A minibinder for an actinomycete acyl-[acyl-carrier-protein] desaturase

A methionine near the target's C-terminus stood out at this site, its flexible, nonpolar side chain lying on a helical surface rich in arginines. The target was an acyl-[acyl-carrier-protein] desaturase from Actinomycetes, and the binder was a 65-residue miniprotein. Every structure and outcome here was computed, so the effects on binding are plausible estimates and not measurements.

Target sequence: MTEALAETERVLRELEPAVERLLERHLATAREWFPHQYVPWSAARDYDGPLDGTAWSPEQTALPQAVQDVLVVNLLTEDNLPSYHFEIATRFGRDGAWGTWVHRWTAEEDRHASVLRAYVHARRVVDPIALENLRMRHVGTGYHSGATTPLHALAYVTVQELATRQAHRNAGTACGDQVGEQLMARIAADENLHMLFYRDLFADALALYPGAALAALADVLEHFEMPGAMIPGFRRRAARIAASGIYNLDVHLEHVVAPLVRALKVTSLAGLGAVGEQAQERLGAHVEQLAERGARARELFERMEAVSRSSE

Starting binder: NEEKRKELAKLFVEFLYVIFGKEIVKNEINSYEILVEKLRIILDPDFDEDELMKFIEEAIKLIRK

Modelled complex:
Amino acid sequence: MTEALAETERVLRELEPAVERLLERHLATAREWFPHQYVPWSAARDYDGPLDGTAWSPEQTALPQAVQDVLVVNLLTEDNLPSYHFEIATRFGRDGAWGTWVHRWTAEEDRHASVLRAYVHARRVVDPIALENLRMRHVGTGYHSGATTPLHALAYVTVQELATRQAHRNAGTACGDQVGEQLMARIAADENLHMLFYRDLFADALALYPGAALAALADVLEHFEMPGAMIPGFRRRAARIAASGIYNLDVHLEHVVAPLVRALKVTSLAGLGAVGEQAQERLGAHVEQLAERGARARELFERMEAVSRSSE
Amino acid sequence: NEEKRKELAKLFVEFLYVIFGKEIVKNEINSYEILVEKLRIILDPDFDEDELMKFIEEAIKLIRK
Repeated sequence: MTEALAETERVLRELEPAVERLLERHLATAREWFPHQYVPWSAARDYDGPLDGTAWSPEQTALPQAVQDVLVVNLLTEDNLPSYHFEIATRFGRDGAWGTWVHRWTAEEDRHASVLRAYVHARRVVDPIALENLRMRHVGTGYHSGATTPLHALAYVTVQELATRQAHRNAGTACGDQVGEQLMARIAADENLHMLFYRDLFADALALYPGAALAALADVLEHFEMPGAMIPGFRRRAARIAASGIYNLDVHLEHVVAPLVRALKVTSLAGLGAVGEQAQERLGAHVEQLAERGARARELFERMEAVSRSSE
Repeated sequence: NEEKRKELAKLFVEFLYVIFGKEIVKNEINSYEILVEKLRIILDPDFDEDELMKFIEEAIKLIRK
């Protein structure tokens, strides 16, 4: 326990020069944007209740069911920001370059829930009372990461940011609403910059601790779950999202896992030691396993479609 | 029809197992059940409720085995 705390402190200290450099790059690169400019306020109208507006009804929803699912998942995931801030502040600290990044990241992420909620309510995408009930339950439960080390935490946020970027981009493309597409693309652009920060910081961690960092990446990828996995009904929504093609095993492999393995040059790393070489093999096997699972999932979906048509 | 529903439920459960893993699906059945009921009522209250419930019941039965 004392040795683990000392190692954590050392890793954070040794990475801080990279954090400082990448923070400087982030601030120079980040584009200023304002959530209020992305919400169709003039299409909105008061709801029932104290303002005596119009109650929500299912006929008001124009978006496909899978898009509704991904918006609910993404919005509720974003709503748990207080827990995520607590986790990264605890893991990375609140002082120096790390603390500056933690607060900056949190400020940028807060825009995501804000703009998504405003859009969802303005377009009457889902039942707003049901959505608020889900939010109260989800945020009230909180979030606890399973990360055991700073390297695991860093690997996780790298994968999570890229997965979330891809989910928002694909949902925007699928939604058929130009306003929603622009909004989700803007959110995805934030997440891409967050991913680049974490990925490049993780590359520095690989240079300093090649075996340990690669093992952390293997651990994370083998057990990866979105932070929204604890949302009630997540698995059903995720299954419909997967069936729609918005986010499935193929997307995860092609747009998240494989690009990270390539960008971090996992297959060409040398000097890893036994633990690192084992992790390198684990990552290769994981990629193959994802490909096999993706093919099986497509086969099962095709069979389900065939059964649906066979008596009709 | 009942035979078609049972076959679809079997394929759907297998699909969930491939996507999420058997242990995760089995361990989260109560969370899945609760939210399925809420989401169905909230998001699609006019859907053919009887057929949806029969499908869900068959899938849950398969998962609990």

That methionine, M304, met L8, L11, F12 and F15 of the binder's first helix, while the second and third helices reached the target's R235 and R236. Each mutant was made from the template, meaning the best design up to that point, and was compared with it.

1. The first mutant carried K4R and F12P, both in helix 1. The binder's K4 had rested against the target's V307 and S308, hydrogen-bonding to the latter's backbone, and F12 had touched M304. The result was a predicted loss. The binder could not be placed reliably, perhaps because proline disrupted the helix, although the two substitutions were not tested separately.

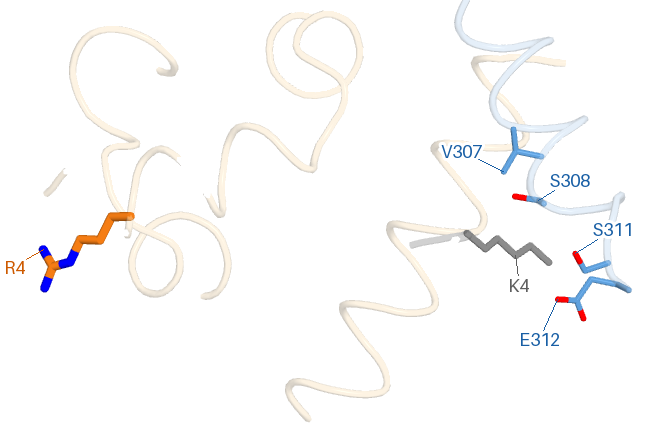
K4R, overlaid on the template's pose, with the old side chain gray, the new one orange and target residues V307, S308, S311 and E312 blue. Dashes in these pictures mark polar contacts in a single prediction; the text goes by what most predictions agree on, which may be fewer bonds.

2. K4F came with V18R. Farther along helix 1, V18 had nestled against the target's R293, R296 and A297, its backbone hydrogen-bonded to R293. A loss was predicted, and no dependable pose emerged. An arginine between two target arginines could have been repelled, but K4F may also have contributed.

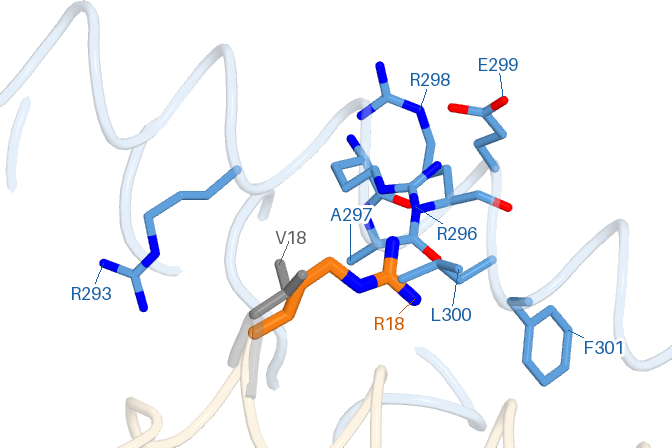
V18R, overlaid on the template's pose, near target R293, R296 and A297.

3. E7D shortened a helix 1 residue that lay against the target's V307, and S31Q lengthened a loop residue that grazed the target's G233. Predicted binding was essentially unchanged, and the template stayed. D7 only brushed V307, as Q31 did R235. The binder's I19 gained contact with A239 while its I24 left R235, changes that may have balanced out.

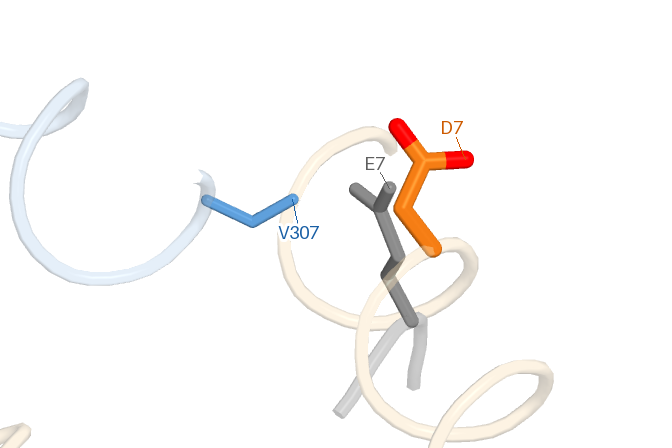
E7D beside target V307.

4. F15V was paired with L43I. F15 had reached across the target's A239, A243, A297, L300 and M304, whereas L43, in helix 3, had no steady partner. This pair gave a predicted loss. The pose became uncertain, plausibly because valine was too short to span that nonpolar patch.

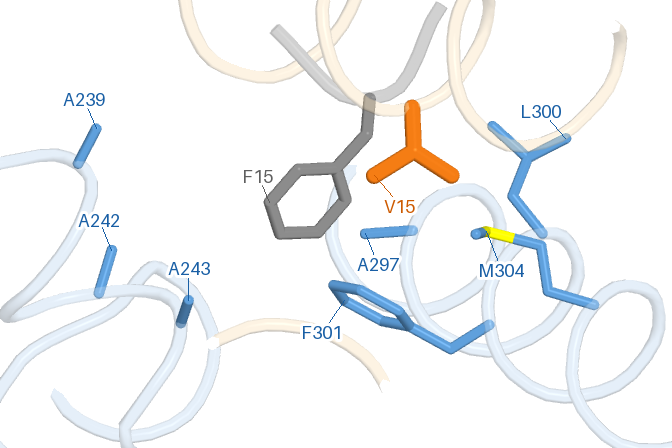
F15V among target A239, A243, A297, L300 and M304.

5. F12V and V18Y shrank one side chain facing the target's M304 and enlarged another facing R293, R296 and A297. The prediction was a loss. With no trustworthy pose, the cause stayed open: valine may have covered M304 poorly, or tyrosine may have crowded its neighbours.

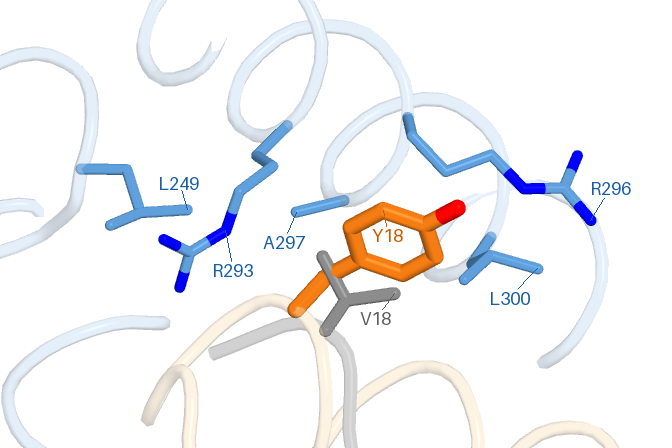
V18Y near target L249, R293, R296 and A297.

6. F15Y added a hydroxyl to the ring spanning the nonpolar patch, and D46P altered a loop residue with no steady target contact. Together they brought a predicted gain, and this mutant became the template. The binder shifted, with Y15 keeping A297, L300 and M304 but releasing A239 and A243. In helix 3, E37 formed a salt bridge with the target's R236, K38 met A239 and I42 met F301. These contacts probably outweighed the losses, which included I19's backbone hydrogen bond to R293, but neither substitution could be credited alone.

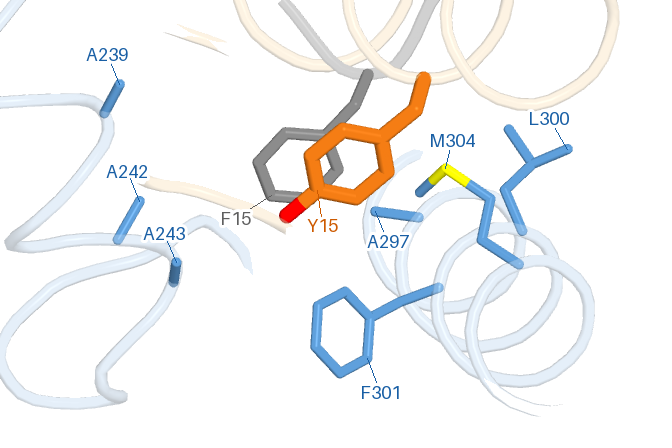
F15Y among target A239, A243, A297, L300 and M304.

7. I41D and L43E put acids into helix 3, where I41 now leaned on the target's R240, and L43 on M304 and E305. Neither gain nor loss was predicted, so the template was retained. In a shifted pose, D41 had no lasting contact, but E43 hydrogen-bonded to the backbone of the target's G233 and R235. That may have offset losses such as the salt bridge from the binder's E28 to R235.

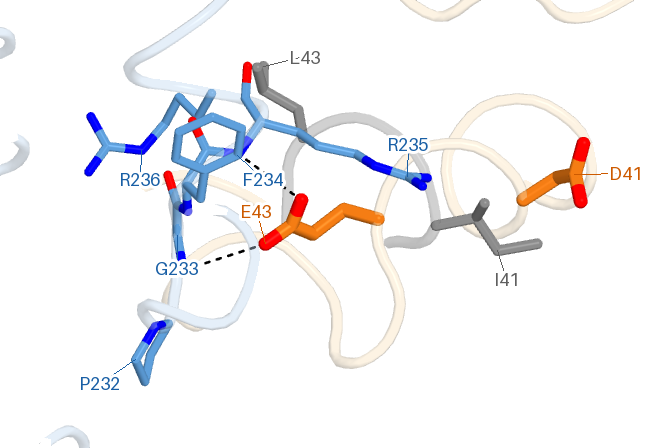
L43E and I41D, with the template overlaid on the new pose, near target G233, R235 and R236.

8. Y15L removed the ring lying on the target's A297, L300 and M304, while I19Q changed a helix 1 residue that skimmed L249, R293 and A297. A large predicted loss followed, leaving no credible pose. Leucine, like valine before it, may have been a poor stand-in for an aromatic ring, although I19Q could have shared the blame.

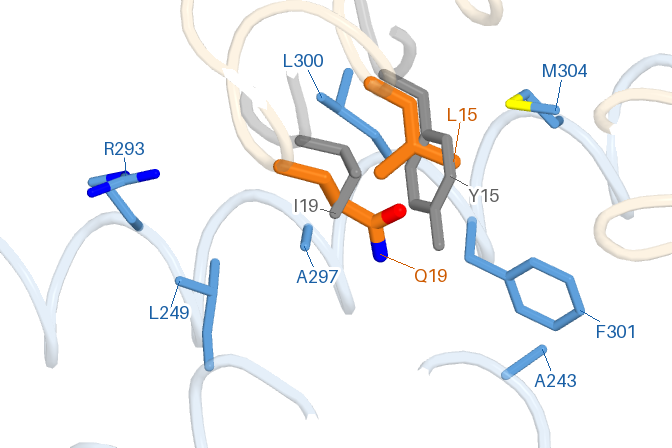
Y15L and I19Q near target L249, R293, A297, L300 and M304.

9. L8H and Y15Q made helix 1 more polar. L8 had touched the target's M304 and V307, and Y15 had also helped cover M304. The predicted loss was large. No binding geometry could be trusted, and a likely explanation was that polar side chains suited the surface around the methionine poorly.

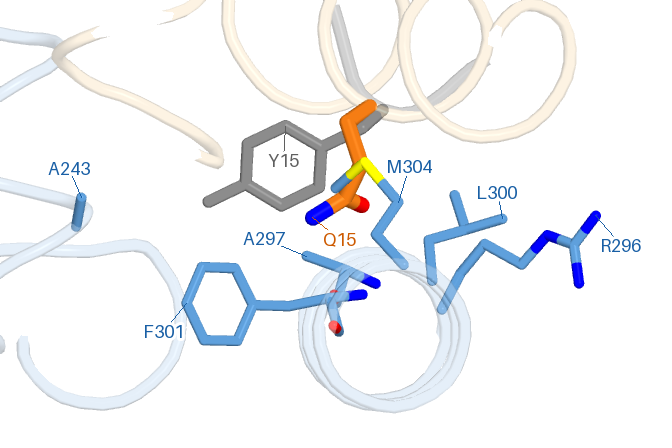
Y15Q, overlaid on the template's pose, near target A297, L300, F301 and M304.

10. V18Q changed the valine beside the target's R293, R296 and A297, and I42L reshaped the helix 3 contact with F301. This mutant showed a large predicted loss and could not be positioned with confidence. Arginine, tyrosine and glutamine at 18 had now all accompanied losses, suggesting a preference for a compact nonpolar residue, though none was tried alone.

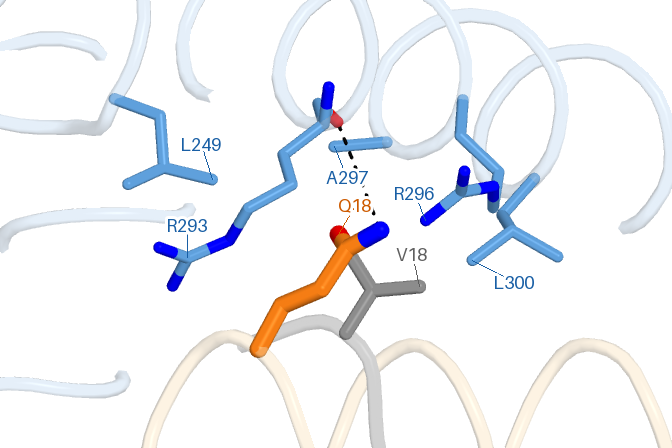
V18Q near target R293, R296 and A297.

11. K4H and E14L each removed a charge from helix 1. In this template K4 hydrogen-bonded to the target's S310, while E14 formed a salt bridge with R296 and touched L300. Predicted binding held level, and neither substitution was kept. The pose moved, H4 settled against V307 and S311, and L14 still touched L300. The R296 salt bridge therefore seemed dispensable, although rearranged contacts elsewhere may have compensated.

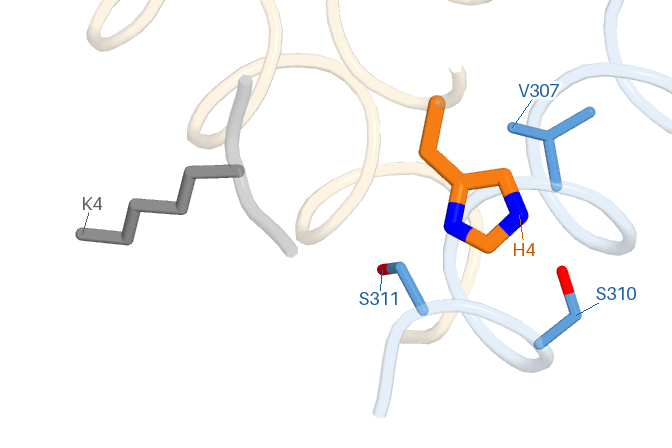
K4H, with the template overlaid on the new pose, beside target V307, S310 and S311.

12. L11V shortened a helix 1 residue resting on the target's R303 and M304, and E28W replaced the helix 2 acid paired with R235. The outcome was a large predicted loss. The pose was unresolved, so thinner packing on M304, the missing charge pair and tryptophan's bulk all remained possible causes.

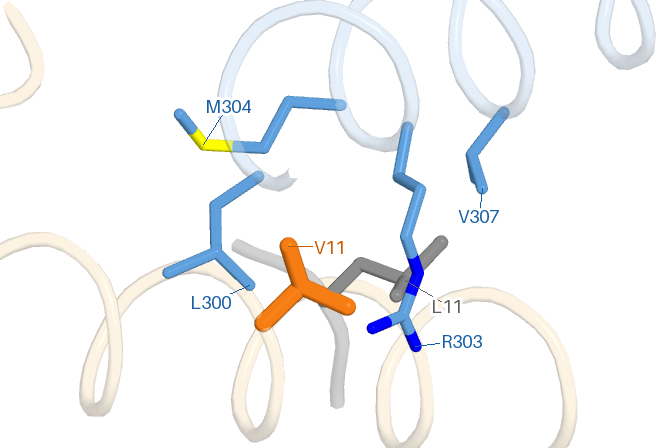
L11V near target L300, R303, M304 and V307.

13. K38M changed a helix 3 lysine that touched the target's A239, and K65Q changed the last residue, which had no steady contact. The predicted gain was large, and both substitutions entered the template. M38 lay against R235, R236 and A239, and the binder's I19 regained its backbone hydrogen bond to R293. Methionine plausibly fitted the arginines' hydrocarbon stems without lysine's repelling charge, though a contribution from K65Q could not be excluded.

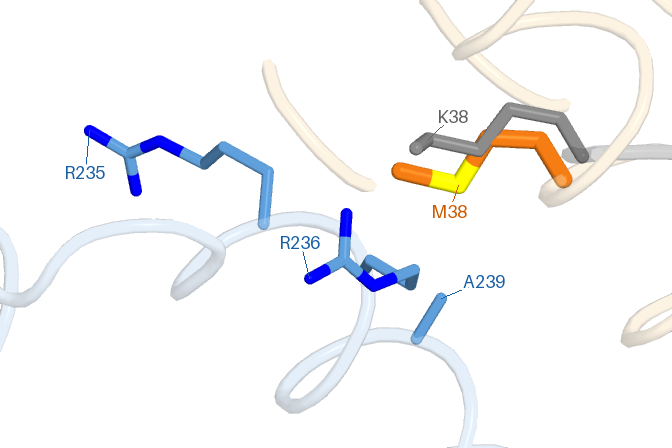
K38M beside target R235, R236 and A239.

14. I41D and L43E were tried again on the new template, where I41 contacted the target's R236, A239 and R240, and L43 still met M304 and E305. This time they produced a large predicted loss. D41 merely grazed R240, E43 found no steady partner, and the binder lost the contacts of I42 with F301 and K4 with S310. Helix 3 apparently had more packing to lose now, and E43 made no compensating hydrogen bonds.

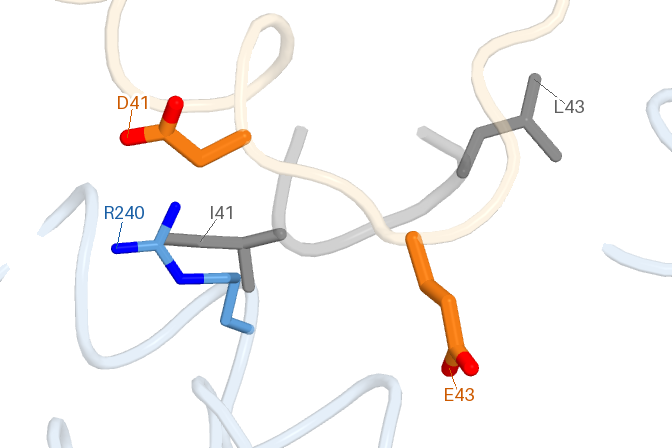
I41D and L43E, with the template overlaid on the new pose, near target R240.

15. I19Q was combined with I24Y. I19 had bonded through its backbone to the target's R293, and I24, in helix 2, had rested on R235. A predicted loss left the template in place. Q19 kept its bond and touched A297, and Y24 added a hydrogen bond to the backbone of R235, but the binder's F20 and M38 both lost contact with that arginine. The displaced packing may have been worth more than the new contacts.

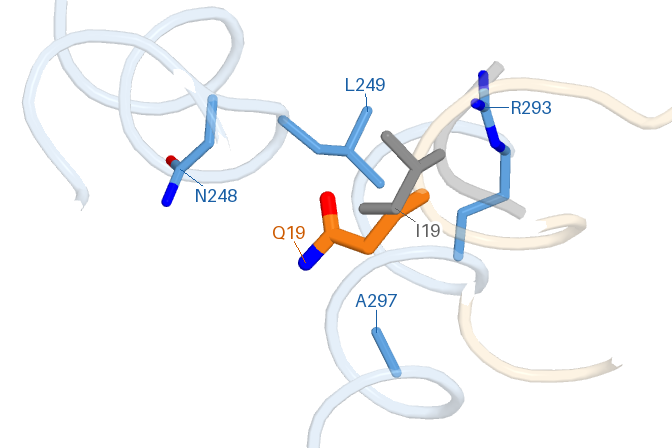
I19Q near target N248, L249, R293 and A297.

The best design was mutant 13, which carried F15Y, K38M, D46P and K65Q. It showed a large predicted gain over the starting binder and had a confidently modelled interface.

Final binder: NEEKRKELAKLFVEYLYVIFGKEIVKNEINSYEILVEMLRIILDPPFDEDELMKFIEEAIKLIRQ

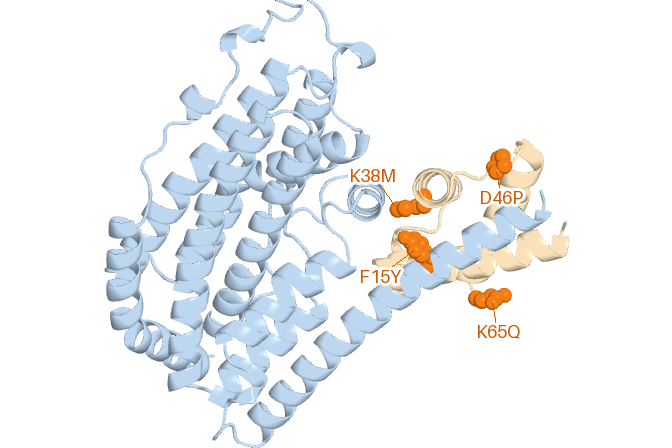
The final complex, with the target pale blue, the binder pale orange and the side chains that differ from the start as orange spheres.

Taken together, the predictions favored a nonpolar face on helix 1, with L8, L11 and F12 around the target's M304, an aromatic ring at 15 over A297, L300 and M304, and a compact valine at 18 beside R293 and R296. On helix 3 they favored uncharged packing: M38 and I41 against the stretch from R235 to R240, I42 against F301, and L43 against M304 and E305. The target's R235 and R236 accepted two kinds of partner, with the binder's E28 and E37 pairing with their charges while F20, I24 and M38 packed alongside.

The predictions argued against proline within helix 1, smaller or polar replacements for its residues around M304, bulky or polar residues at 18, acids at 41 and 43 once helix 3 was well packed, and new hydrogen bonds gained at the cost of packing on R235. Because all substitutions came in pairs, each single-position preference remained an inference.